Design review of a minibinder against a Thermococcus TonB-dependent receptor

The target was a TonB-dependent receptor from Thermococcus sp., possibly a single domain of it: MGHSIHYKTNIVRWSGFRELVKRVAYGIGYEVEVEKNYLVLNPGHPLVEPLIIEKKGMGFAKTNLIEPHHSIYLLVLHSVAFFGSVELWED

The starting binder was: MKKKSKEELFEWILEEAEKRPGPGAPEIEAALLRALNALRGNPEKVRNLLLAFFEYLEEEEERQ

Structure prediction before any mutation:
Amino acid sequence: MGHSIHYKTNIVRWSGFRELVKRVAYGIGYEVEVEKNYLVLNPGHPLVEPLIIEKKGMGFAKTNLIEPHHSIYLLVLHSVAFFGSVELWED
Amino acid sequence: MKKKSKEELFEWILEEAEKRPGPGAPEIEAALLRALNALRGNPEKVRNLLLAFFEYLEEEEERQ
Repeated sequence: MGHSIHYKTNIVRWSGFRELVKRVAYGIGYEVEVEKNYLVLNPGHPLVEPLIIEKKGMGFAKTNLIEPHHSIYLLVLHSVAFFGSVELWED
Repeated sequence: MKKKSKEELFEWILEEAEKRPGPGAPEIEAALLRALNALRGNPEKVRNLLLAFFEYLEEEEERQ
């Protein structure tokens, strides 16, 4: 069985969060897609699902605990607290 | 401004996190430390990650 991160977000300062994520992605070499109501962060690893963050919603991404991607995902998700609210749990 | 070391950037980011309202400062610190450790073999990515947060948070401070 793999390992997944689950999250529920309500991001009030959405444009600011999108800008932070784009800077992170550029800095560490992830692909990023930014849309009106969601973004996708993709490290390009076959065993790590892309991280899809909605402005307001719930989601999950299987990481299989593969580093550095697992730790980067947690950092990005925890940083939502600068811009709104987030709930996180792992299994 | 003088060039900041990785340690100075890290400390600045944590200080800025503590100034903001909300429950997340210890969790952000732990997550940042884990991410930096996971990237320890690539110092350019470590610097880039810290700069992403520093530049964004500095811009937000200027808007206030």

All structures and binding effects described here were predicted by computation, and none is an experimental finding.

Trial 1 made three replacements in the binder: A to I at position 38, L to I at position 39 and N to Q at position 48. Together they greatly decreased predicted affinity relative to the starting design, which remained the incumbent. Binder A38 had rested against target E67 and P68, L39 against target P68 and I72, and N48 had hydrogen-bonded to the backbone of target G27. The variant could not be placed reliably, so its contacts offered no explanation.

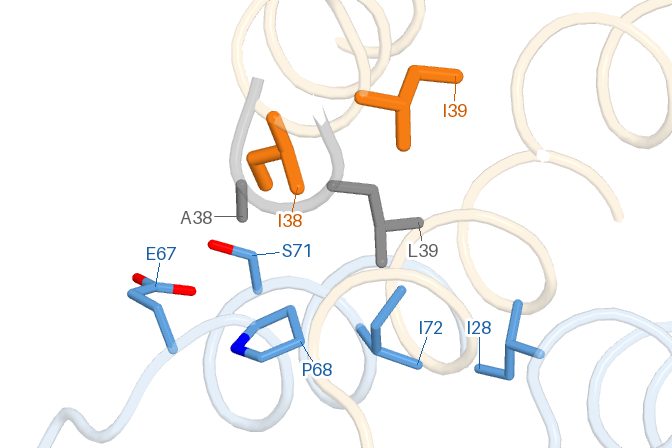
A to I at 38 and L to I at 39, overlaid on the earlier pose, with old side chains gray, new ones orange and target residues including E67, P68 and I72 blue. Here and below, any dashes link polar atoms that lie close in one sampled model; the text follows the consensus of the predictions, so the two can differ.

Trial 2 changed K to V at position 45, and the prediction was weaker binding. Binder K45 had both packed against target I28 and hydrogen-bonded to its backbone. Valine kept the packing, and binder L49 gained contact with the same residue, but valine's side chain cannot donate a hydrogen bond. That loss was the likely cost.

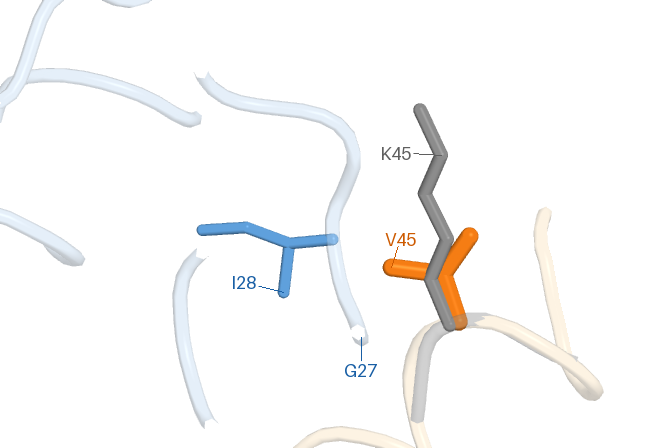
K to V at 45, beside target G27 and I28.

In trial 3, N to Q at position 48 with E to N at position 60 was judged likely to harm binding. Binder Q48 still touched target G27 but lost the backbone hydrogen bond, perhaps because its amide sits one carbon farther out. At binder position 60, a salt bridge to target R13 became a hydrogen bond. Either loss could have been responsible.

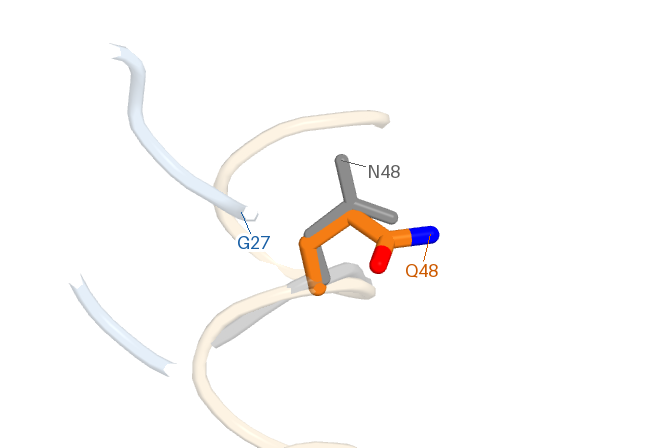
N to Q at 48, beside target G27.

Following E to Q at position 59 in trial 4, the target was expected to be bound about as well as by the incumbent. The salt bridge from binder E59 to target R23 became a hydrogen bond, while binder E55, a turn away on the third helix, formed its own bridge to that arginine and probably compensated. The replacement was not kept.

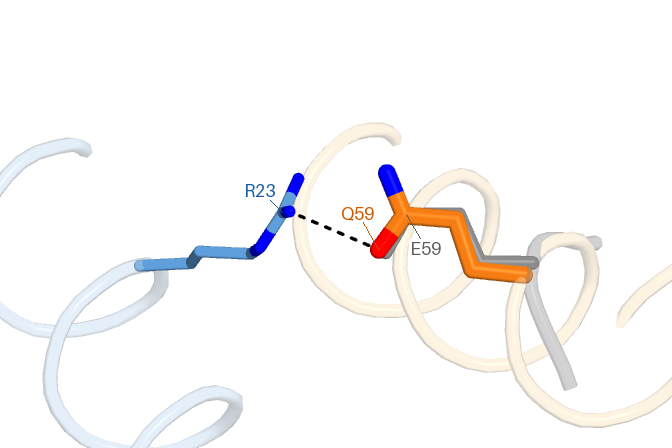
E to Q at 59, beside target R23.

With L to I at position 32 and L to M at position 39, the trial 5 binder was predicted to hold the target far less firmly. On the binder's second helix, L32 had packed against target L75, which isoleucine only grazed. Binder M39 retained the contacts with target P68 and I72, and binder R34 gained one with target L74. Poorer packing at 32 was a plausible cause, though neither replacement was tested alone.

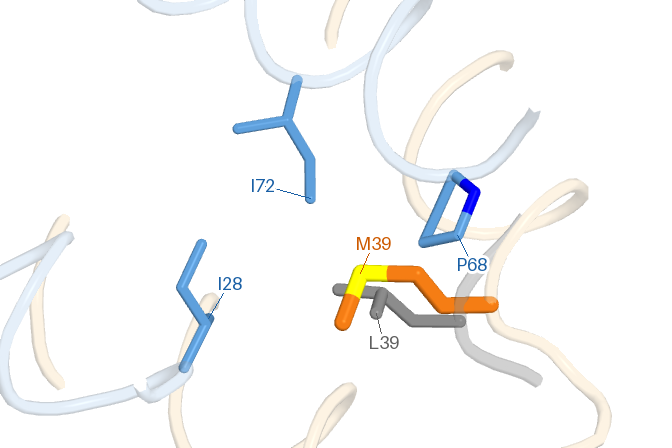
L to M at 39, with target I28, P68 and I72.

With K to E at position 45, A to L at position 52 and Y to Q at position 56 introduced in trial 6, computed affinity fell sharply. No dependable binding arrangement emerged. The original third-helix residues had met the target at I28, at R23 and V24, and at G16, L20 and F83, respectively. Charge reversal, crowding or lost hydrophobic surface might each have contributed.

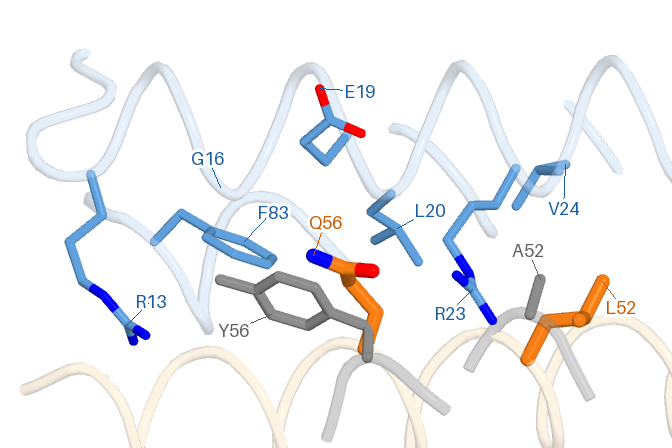
Y to Q at 56 and A to L at 52, with target L20, R23, V24 and F83.

Trial 7 changed A to P at position 17, R to Y at position 34 and L to I at position 39, which greatly decreased the binder's predicted affinity. Its position on the target became uncertain. Binder A17 had touched target F82, R34 had formed a salt bridge with target E67, and L39 had covered target P68 and I72. Proline tends to disrupt helices and tyrosine lacks arginine's charge, but the effects could not be separated.

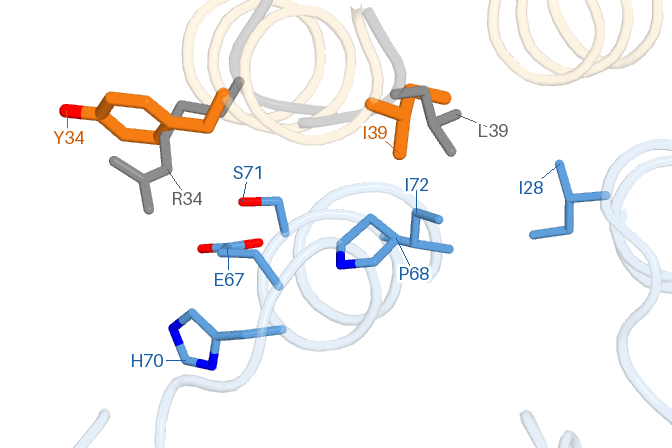
L to I at 39 and R to Y at 34, with target E67, P68, S71 and I72.

For trial 8, E to W at position 59, the computed verdict was no real difference, and the incumbent stayed. Tryptophan found no lasting target contact, and binder E55 again took over the salt bridge to target R23. Together with trial 4, this suggested that binder E59 was dispensable while another acid lay nearby.

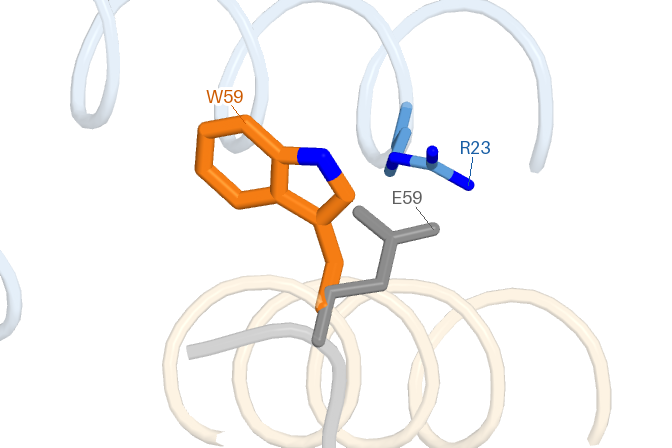
E to W at 59, beside target R23.

Trial 9 combined A to M at position 31, F to Q at position 53 and E to N at position 60, a set predicted to be highly detrimental to binding. The variant had no trustworthy placement. Binder A31 had fitted against target L75 and H78, F53 had spanned target L20, V24, L75 and S79, and E60 had paired with target R13. A polar amide probably suited the largely hydrophobic site at 53 poorly, although the other replacements may have mattered too.

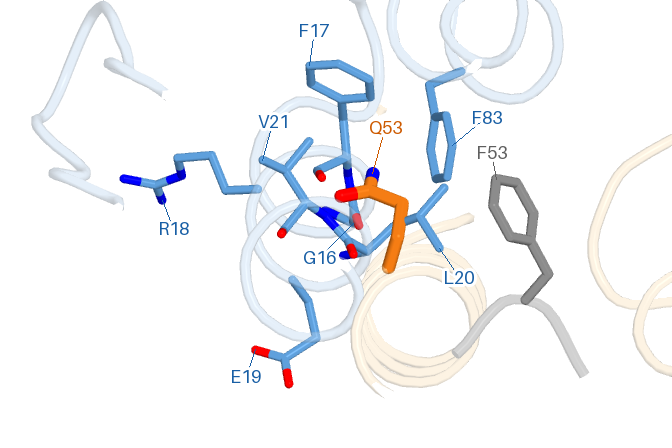
F to Q at 53, overlaid on the earlier pose, with target residues including L20, V21 and F83.

Following L to F at position 39 and F to I at position 53 in trial 10, the target was expected to be bound far more weakly than by the incumbent. The modelled complex was too uncertain to show what became of the packing around target P68 and L75. Both replacements were hydrophobic, suggesting that shape mattered at one or both sites.

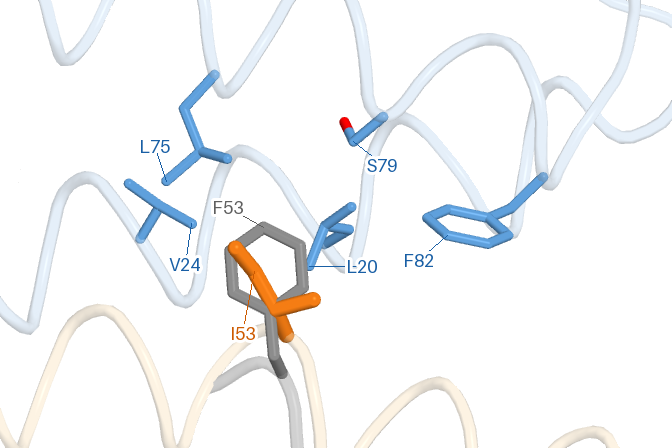
F to I at 53, with target L20, V24, L75, S79 and F82.

With Y to V at position 56, the trial 11 binder was predicted to hold the target far more firmly, and it became the incumbent. Tyrosine had lain against target G16, L20 and F83; valine kept the latter two and added target E19 and R23. Along the same helix, binder F53 gained target F82, L57 gained target F83 and E55 bridged to target R23, while on the second helix A38 lost target E67. The smaller side chain apparently let the third helix settle more snugly.

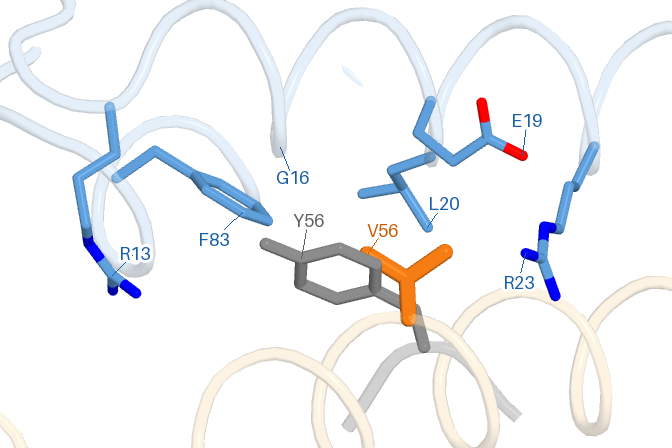
Y to V at 56, with target G16, E19, L20, R23 and F83.

With E to A at position 62 introduced in trial 12, predicted affinity held roughly steady. Neither side chain at this third-helix position engaged the target consistently, which probably explained the indifference. The replacement was not carried forward.

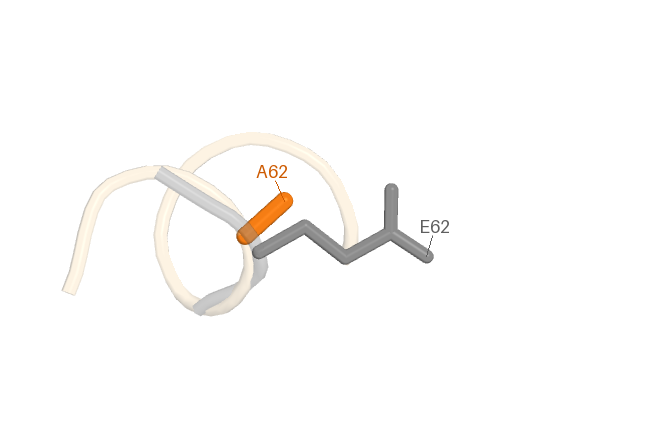
E to A at 62, with no target residue near enough to draw.

In trial 13, changing L to K at position 57 greatly decreased the binder's computed affinity. Leucine had nestled against target F82 and F83, whereas lysine made no stable contact. Binder A17 also lost target F82, although A38 regained target E67. This single replacement suggested that the two aromatic rings needed a hydrophobic partner here.

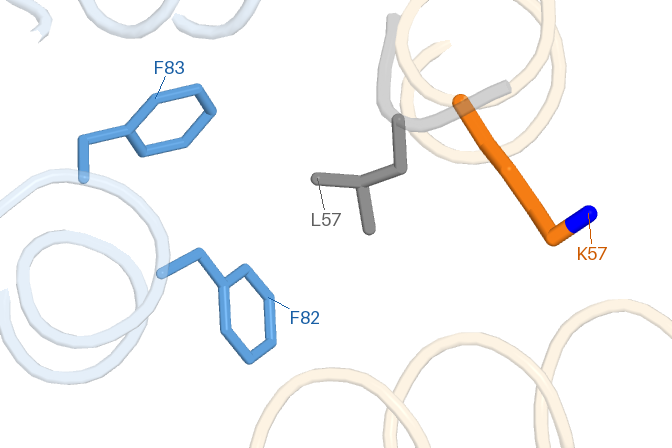
L to K at 57, beside target F82 and F83.

Trial 14 paired A to I at position 52 with F to Y at position 53, and the prediction was weaker binding. Binder I52 still met target R23 and V24. Binder Y53 added a hydrogen bond to target S79 but gave up target F82. Binder A17 lost that ring too, and V56 lost target E19 and L20, although the second helix gained contacts. The extra bulk of either replacement may have unseated the third helix.

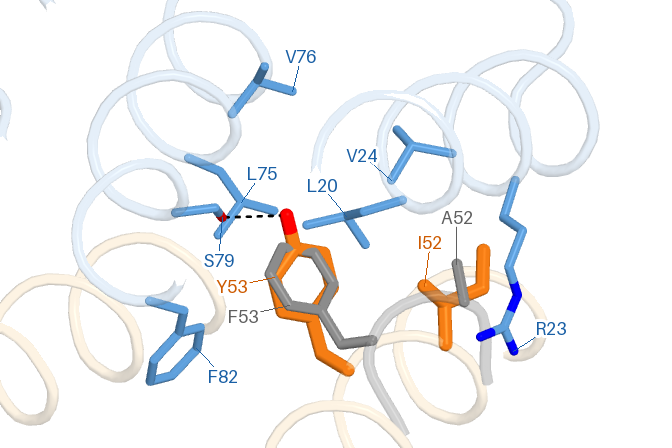
F to Y at 53 and A to I at 52, with target R23, V24, S79 and F82.

In trial 15, I to V at position 13, A to S at position 35 and E to D at position 60 were together predicted to be about neutral for binding, and were not kept. Binder residue 13 only brushed target F82 either way. Binder S35 traded packing against target S71 and L75 for a hydrogen bond to the S71 backbone. Binder D60 preserved the salt bridge to target R13 and the contact with target F83, suggesting that a shorter acid could serve.

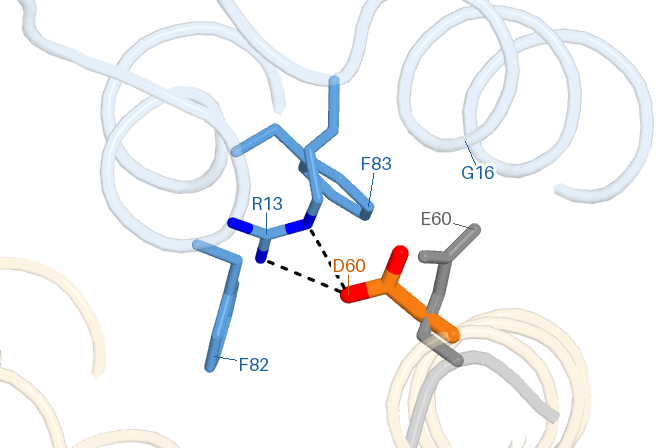
E to D at 60, with target R13, G16, F82 and F83.

Following R to Q at position 20 and A to G at position 38 in trial 16, the target was expected to be bound better than by the incumbent, and both replacements were kept. Binder R20, in a loop, had touched target F82 while holding a positive charge near target R13. Glutamine kept the packing without that charge. Binder G38 barely reached target P68, which alanine had packed against, and other second-helix contacts shifted. Relief of repulsion was a plausible explanation, but it was not isolated.

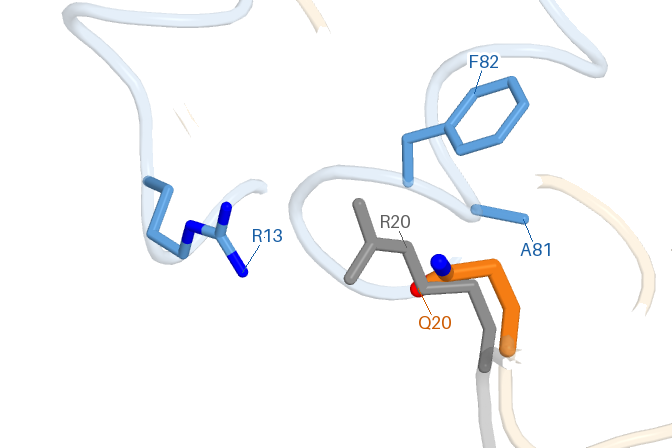
R to Q at 20, with target R13, A81 and F82.

With E to A at position 16, P to A at position 23 and G to D at position 24, the trial 17 binder was predicted to hold the target more firmly, and it became the incumbent. Binder A16, on the first helix, packed against target F82, which glutamate had only skimmed. Binder loop residues A23 and D24 made faint new contacts with target A81 and H78, respectively. Meanwhile, binder A17 and I28 lost target F82, and R34 lost its salt bridge to target E67. A nonpolar neighbor may have suited the ring better, but these mixed changes did not clearly explain the gain.

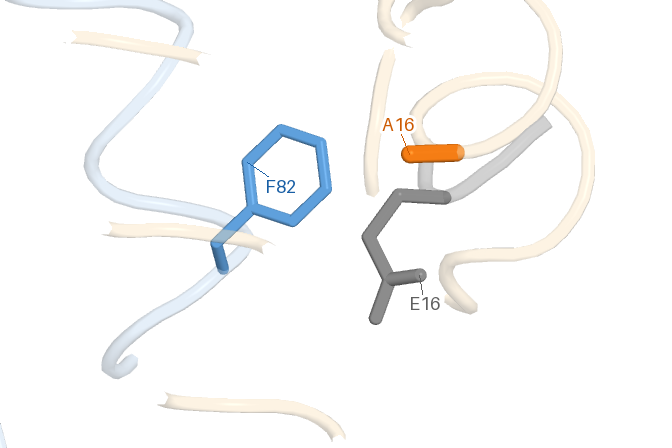
E to A at 16, beside target F82.

The best design overall came from trial 17, carried A16, Q20, A23, D24, G38 and V56, and was predicted to bind far better than the start: MKKKSKEELFEWILEAAEKQPGADAPEIEAALLRALNGLRGNPEKVRNLLLAFFEVLEEEEERQ

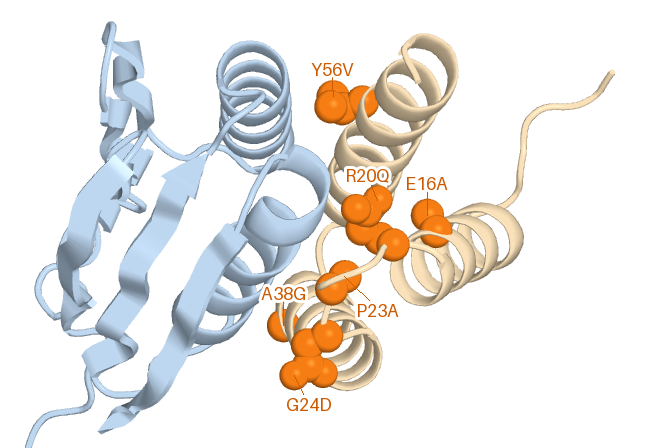
The final complex, with the target pale blue, the binder pale orange and side chains that differ from the start as orange spheres.

The predictions favored a closely fitted hydrophobic face on the binder's third helix. The clearest evidence supported compact V56 against target L20, R23 and F83, and L57 against target F82 and F83. Small A52 and aromatic F53 continued that face toward target V24 and L75, while binder L32 and L39 covered target L75 and P68. Every variant altering those four fared worse, though always with other replacements present.

Around this core, the predictions favored hydrogen-bond donors at binder K45 and N48 for the backbone of target I28 and G27, an acid at binder 60 for target R13, and one at 55 or 59 for target R23. Uncharged binder residues at 16 and 20 beside target F82 accompanied gains, while 59 and 62 tolerated the replacements tried. The predictions argued against a bulky tyrosine at 56, lysine at 57 and loss of the donor at 45, and, less certainly, against polar groups at 53 or positive charge near target R13.